# Substitutions in a nanobody against 8-oxo-dGTP diphosphatase

The target is 8-oxo-dGTP diphosphatase from an unclassified Moorella.

Target sequence: MSTSDTQNPKPPTLVTAGVIFNEGKVLIAQRKKGDRLAGKWEFPGGKVEPKEKPKDCLIRELKEELGIEVEVIDIFHAFTYQYPWGKMQFIAYLARLTPASREPEAIECEDYRWVPIKDLPEYDFVPADWEIVGELLKLIAIH

Starting nanobody, numbered sequentially rather than by an antibody scheme: EVQLVESGGGLVQAGGSLRLSCVASGITLKDNALAWYRQPPGNERDWVATIIEGVANYADSVKGRFTVSRDNAKNTLYLQMNSLEPEDTATYYCWDFTERIWGQGTLVTVSS

Predicted structure:
Amino acid sequence: MSTSDTQNPKPPTLVTAGVIFNEGKVLIAQRKKGDRLAGKWEFPGGKVEPKEKPKDCLIRELKEELGIEVEVIDIFHAFTYQYPWGKMQFIAYLARLTPASREPEAIECEDYRWVPIKDLPEYDFVPADWEIVGELLKLIAIH
Amino acid sequence: EVQLVESGGGLVQAGGSLRLSCVASGITLKDNALAWYRQPPGNERDWVATIIEGVANYADSVKGRFTVSRDNAKNTLYLQMNSLEPEDTATYYCWDFTERIWGQGTLVTVSS
């Protein structure tokens, strides 16, 4: 394989994900029919757009996808994942619904669920998001 | 003009330390998601560390040895590299996810 592209490396893509807790459960969303990996589950979020701050991206994506308003609390986990078409940089934020937020609605996803951490492994997650599931499971493994 | 300029690279023996700097001009680094990447000779550019709002995350291969930090007053991102190993040999690049720009890189060579 030629390495001539090392002079013009692909820009890394930053993808946000929201780890949103409500009453001990975390929000997950199901990818729509017609999308790549349709039917698989993910922590909702999306690709950061040019000149967009990562926190603003997450807030925008959650409103677009689920109709909710969130407050970003802190970074939960950051990692890279290797897809066949390139490496992605992920940032999973800890977030919560604002008091003004409506309940989630499946606007740009097939379904959504509030799921206890212990039950997350029962869902068929997109490959990258297993990193987030793994980190969440560590929170309950002490007990 | 918007620029990121890395410096601090050089030749160091295994077990040694180096501190890399990435100075920004034409932009403010405060509140941006910033990262260090490295490109070993003949290989792809690999993630090393990310810092966002004072919180740092590291690739497993550098955890405990490398520390990323930011000095907003100097508009500078740092990478402190300790206990260097020959496999750390690479050109190190800083990256700003908000502005989507790279620096030109600084070469680190770790000899055994």

All structures and outcomes here are computed predictions, with no laboratory measurement behind them.

## D31->G + N32->H + E53->D

In the binder's CDR1, D31 grazes target K53 and N32 hydrogen-bonds to it. In CDR2, E53 packs against target K55 and forms a salt bridge with it.

The candidate ranks worse than the starting design, which remains the baseline. No reliable pose emerges. Altering the partners of both lysines at once may loosen the polar attachment.

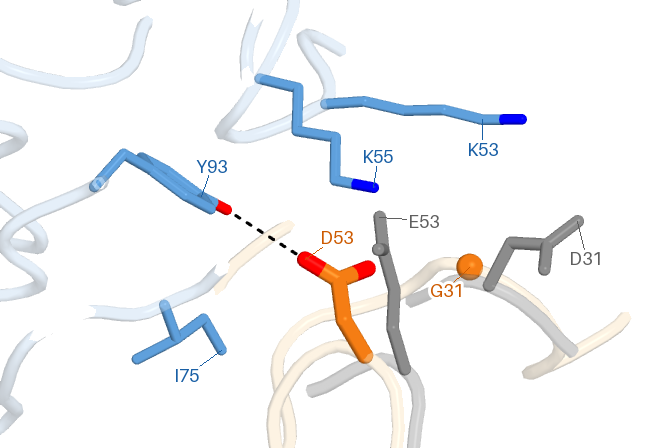
E53->D and D31->G near target K53, K55, I75 and Y93, with old side chains gray, new ones orange and target residues blue. Only one of the repeated predictions is pictured each time, with dashes for its possible hydrogen bonds; the discussion ignores those that don't recur across predictions.

## T50->I + F97->I + T98->I

CDR2 residue T50 lightly brushes target Q89. In CDR3, F97 rests on target P12, L14 and Q89, while T98 lies against target K51, their backbones hydrogen-bonded.

These substitutions are expected to reduce affinity, and the binder's placement becomes uncertain. Isoleucine is hydrophobic, but may replace neither a broad aromatic face nor a hydroxyl well.

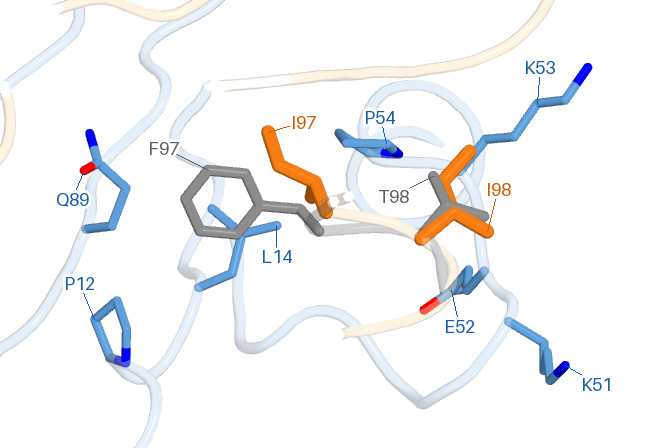
T98->I and F97->I with target P12, L14, K51 and Q89.

## N32->H + I52->Y

Binder N32 hydrogen-bonds to target K53, and I52 in CDR2 packs on the hydrophobic target residues I75 and I91.

The modelled interface deteriorates sharply. With no dependable pose to inspect, neither substitution can be singled out.

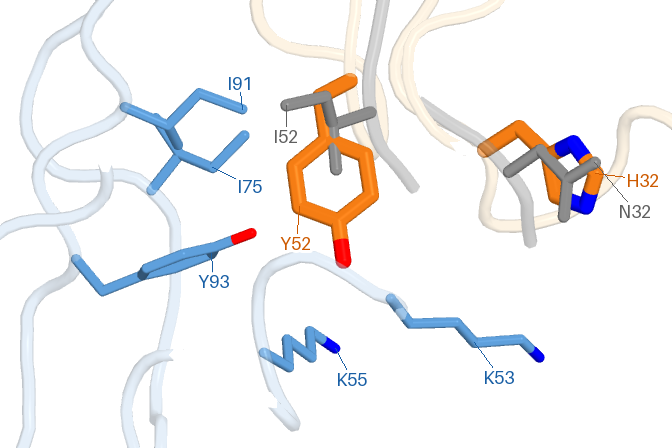
I52->Y and N32->H with target K53, I75 and I91.

## F97->Y + R100->E

Binder F97 covers target P12, L14 and Q89. Further along CDR3, R100 lies on target P50 and hydrogen-bonds to the backbone of target V48.

The modelled interaction gets weaker, and no pose is trustworthy. Glutamate cannot donate arginine's hydrogen bond, and tyrosine brings a hydroxyl to a largely nonpolar patch, so either could contribute.

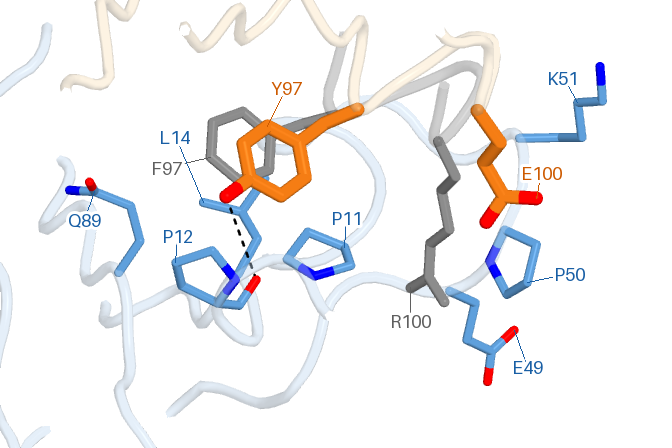
F97->Y and R100->E with target P12, L14, P50 and Q89.

## K30->D + I52->V + E53->D

K30 in CDR1 makes only glancing contact with target K53. Binder I52 sits on target I75 and I91, and binder E53 pairs with target K55.

This candidate ranks better and becomes the baseline. V52 retains the hydrophobic packing and D53 the salt bridge. D30 has no stable partner, but its neighbor D31 gains a salt bridge to target K53. Replacing a positive charge with a negative one plausibly suits this lysine-rich surface, although the three changes are not separated.

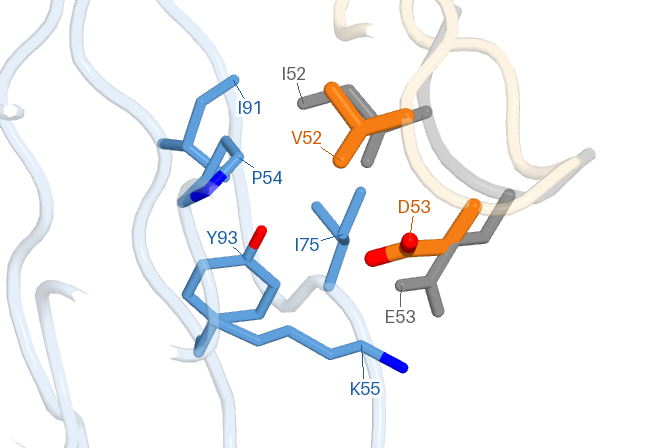
I52->V and E53->D with target K55, I75 and I91.

## D30->E + D31->G + V52->Y

Binder D30 has no lasting target contact, D31 forms the salt bridge to target K53, and V52 packs on target I75 and I91.

The candidate ranks worse and lacks a reliable pose. Glycine necessarily gives up the salt bridge, which may be part of the cost.

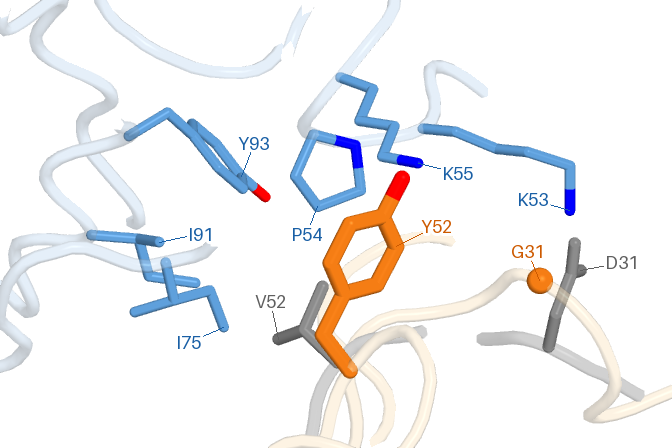
V52->Y and D31->G with target K53, I75 and I91.

## L29->I + N32->H + V52->Y

In this baseline, neither L29 nor N32 of CDR1 touches the target consistently. Binder V52 lies against target I75 and I91.

A large drop in affinity is predicted, with the binding geometry unresolved. Histidine at 32 and tyrosine at 52 again fare poorly together, for reasons the contacts do not reveal.

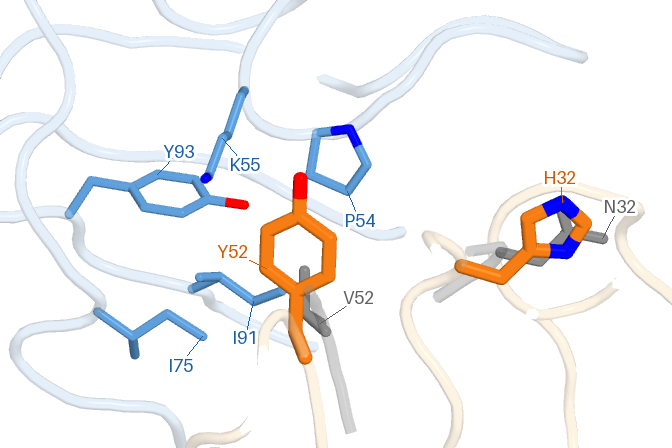
V52->Y and N32->H with target K55, I75 and I91.

## N32->H + A56->G

Neither N32 in CDR1 nor A56 in CDR2 has a steady partner on the target.

The modelled interface improves, and both substitutions enter the baseline. The new residues also make no steady contact, but binder D31 now packs on target K53, and binder D53 hydrogen-bonds to target Y93. The benefit may be indirect, perhaps through glycine letting CDR2 settle differently.

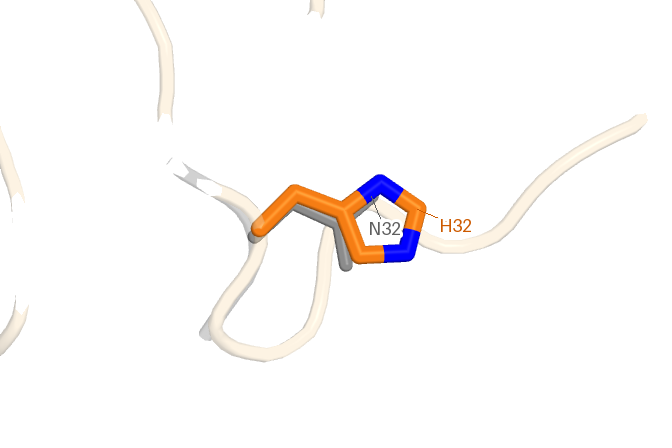
N32->H, with no target residue close enough to be drawn.

## V52->W + N57->I + R100->Y

Binder V52 now touches target P54, I75 and I91, and N57 in CDR2 rests on target A78. Binder R100 contacts target P50 and the V48 backbone.

The modelled interaction gets much weaker. W52 packs on target I75, A78 and I91, I57 on A78 and F79, and Y100 on P50. However, the hydrogen bonds to the target's V48 backbone and Y93 disappear. The added hydrophobic contact apparently fails to compensate for the disturbed fit.

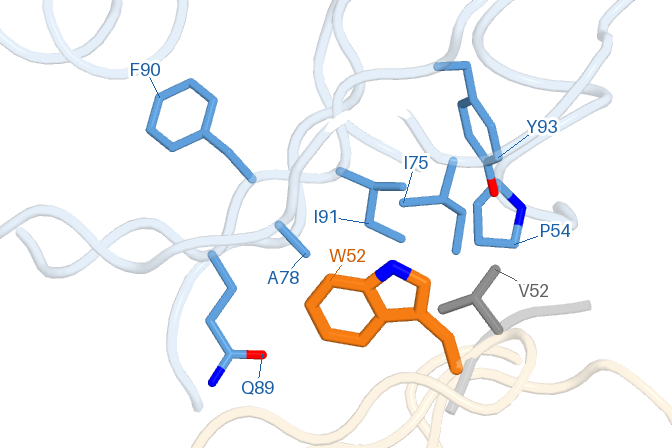
V52->W with target P54, I75, A78 and I91.

## D30->E + D31->G + V52->Y, on the current baseline

This combination now meets a binder carrying H32 and G56. Its D30 has no steady partner, D31 packs and pairs with target K53, and V52 contacts target P54, I75 and I91.

The candidate ranks far worse, again without a credible pose. The changed background does not rescue these substitutions.

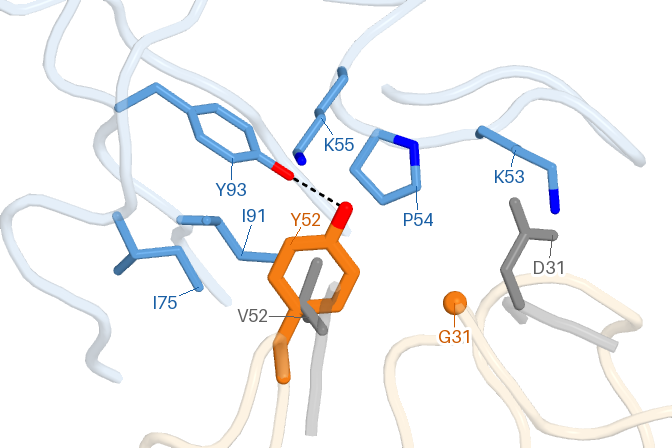
V52->Y and D31->G with target K53, P54, I75 and I91.

## T28->S + D31->G + V52->Y

T28 in CDR1 makes no persistent target contact. Binder D31 holds target K53, and V52 sits against target P54, I75 and I91.

The changes are expected to reduce affinity greatly, and the pose is uncertain. Possibly the salt bridge is surrendered without the tyrosine finding a compensating fit.

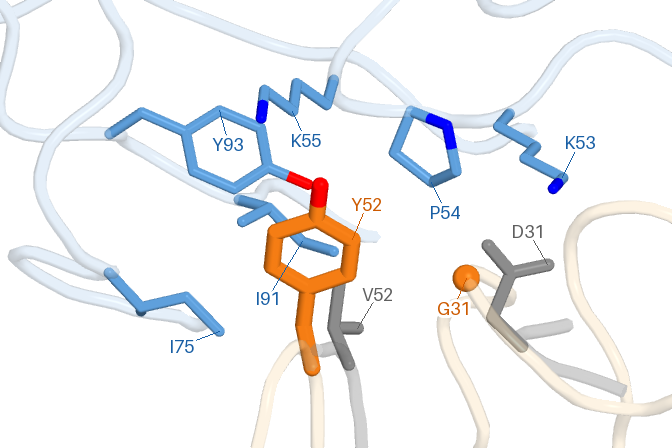
V52->Y and D31->G beside target K53, P54, I75 and I91.

## D31->G + V52->Y + G54->S

Binder D31 and V52 start from the same contacts, with target K53 and with P54, I75 and I91 respectively. G54 in CDR2 has no regular partner.

The modelled interface improves greatly, making this the baseline. The pose shifts, and Y52 packs on target L14, A78 and I91, while G31 only skims target K53 and P54. Binder H32 now rests on target K53, F97 reaches target T13, and T98 hydrogen-bonds to the target's E52 backbone. Hydrogen bonds from binder framework residues R45 and W47 to target K87 and Q89 are lost, as is the packing of binder D53 on target K55, though that salt bridge survives.

S54 has no steady target contact, yet it distinguishes this candidate from the others with G31 and Y52. It may favor a loop shape that seats the ring. This remains an inference, since those candidates also carried D30->E or T28->S.

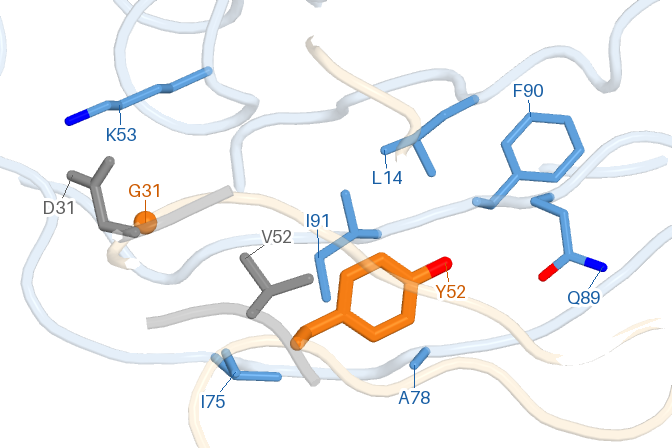
V52->Y and D31->G with target L14, K53, A78 and I91.

## D53->L + V55->W + F97->W

In CDR2, D53 pairs with target K55, and both D53 and V55 touch target I75. Binder F97 spans target P12, T13, L14 and Q89.

The candidate ranks far worse, with no convincing pose. Leucine cannot form the salt bridge, and the tryptophans may crowd sites that smaller residues already fill.

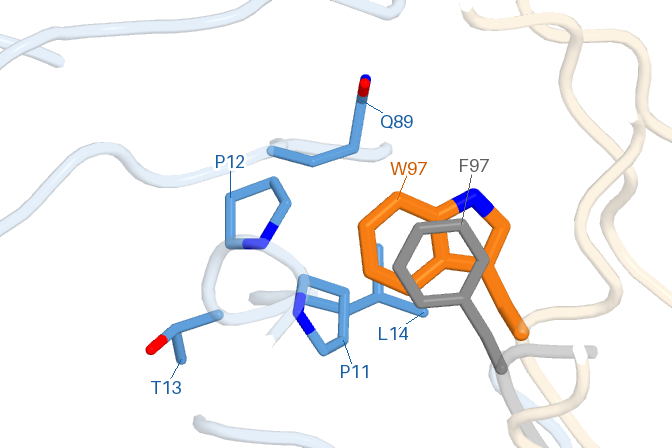
F97->W with target P12, T13, L14 and Q89.

## T50->I + Y52->R + D53->H

Binder T50 now hydrogen-bonds to target Q89. Binder Y52 lies on target L14, A78 and I91, and D53 engages target K55 and I75.

The modelled interaction weakens sharply, and the binder finds no dependable position. Losing a hydroxyl and an acid while bringing positive charge to a hydrophobic patch could all contribute.

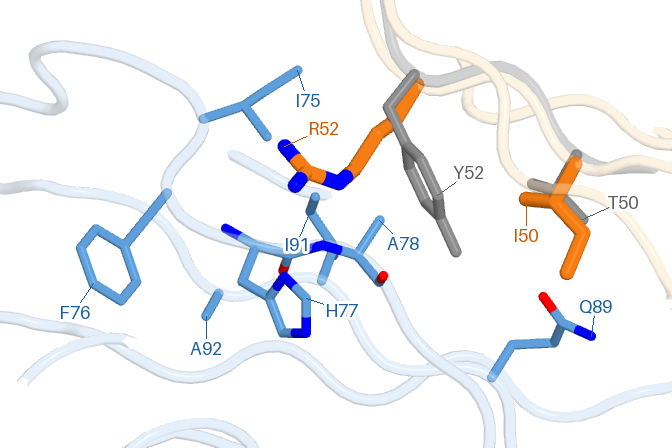
Y52->R and T50->I, laid onto the baseline pose, with target I75, A78, Q89 and I91.

## H32->N + Y52->V + V55->T

Binder H32 packs on target K53, Y52 on target L14, A78 and I91, and V55 on target I75.

Predicted affinity falls steeply. N32 hydrogen-bonds to target K53, and T55 bonds to target D74 while still touching I75. Hydrogen bonds also return from binder W47 to target Q89 and from binder R100 to the target's V48 backbone. But V52 contacts target I75, I91 and Y93, leaving L14 and A78, and binder F97 and T98 lose their packing on target T13 and E52. The packing of the shifted pose seems to matter more than the added hydrogen bonds.

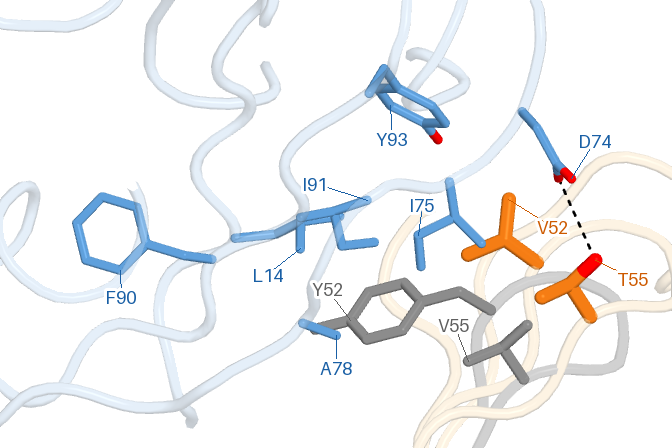
Y52->V and V55->T with target L14, D74, I75, A78 and I91.

## A33->P + D53->E + F97->L

A33 in CDR1 grazes target L14 and P54. Binder D53 meets target K55 and I75, and F97 covers target P12, T13, L14 and Q89.

The modelled interface deteriorates markedly, leaving no reliable pose. Proline may distort CDR1, and leucine lacks the aromatic face. Glutamate paired with target K55 in the starting design, but its extra length may not suit this pose.

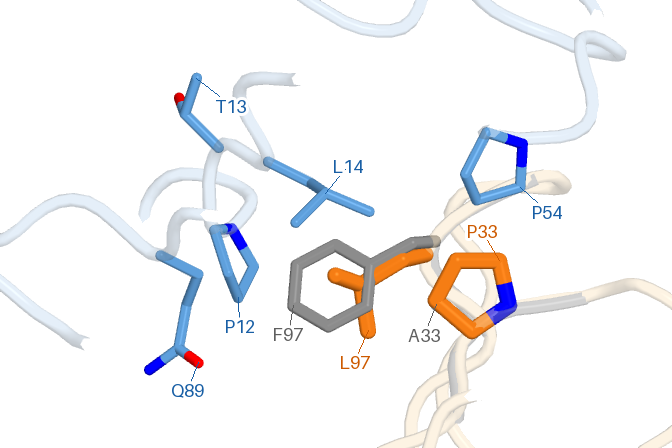
F97->L and A33->P, laid onto the baseline pose, with target P12, L14, P54 and Q89.

## The final design

The best design is the candidate made by D31->G + V52->Y + G54->S, which also carries D30, H32, D53 and G56. It ranks far better than the start, and its interface is predicted with confidence.

Final sequence: EVQLVESGGGLVQAGGSLRLSCVASGITLDGHALAWYRQPPGNERDWVATIYDSVGNYADSVKGRFTVSRDNAKNTLYLQMNSLEPEDTATYYCWDFTERIWGQGTLVTVSS

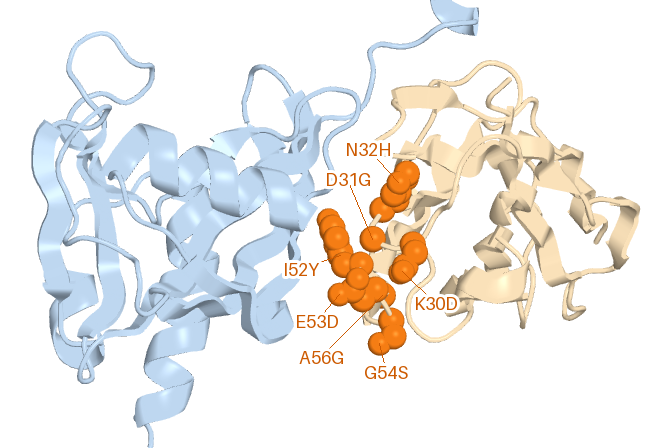
The final complex, with the target pale blue, the binder pale orange and side chains that differ from the start as orange spheres.

## What the target wants from a binder

The predictions favor aromatic packing on the target's nonpolar surface. Binder F97 covers target P12, T13, L14 and Q89, with binder Y37, W95 and W102 also gathered around P12, and binder W47 on target T80 and Q89. Binder Y52 covers target L14, A78 and I91, but is favored only in the design combining it with G31, H32, S54 and G56. Compact V55 and N57 on the binder complete the packing against target I75 and A78.

Around this core, the predictions favor acids facing lysines, with binder D53 at target K55 and binder E99 at target K51. Binder H32 rests on target K53, and binder R100 on target P50. Small polar residues supply hydrogen bonds, from binder T50 to target Q89 and from binder T98 to the target backbone at K51 and E52.

Candidates that replace binder F97, remove the acid at 53, or put tryptophan or arginine at 52 all rank worse, though always with other changes present. The predictions discourage adding bulk or hydrogen bonds for their own sake, and favor judging each contact residue together with the loop that positions it.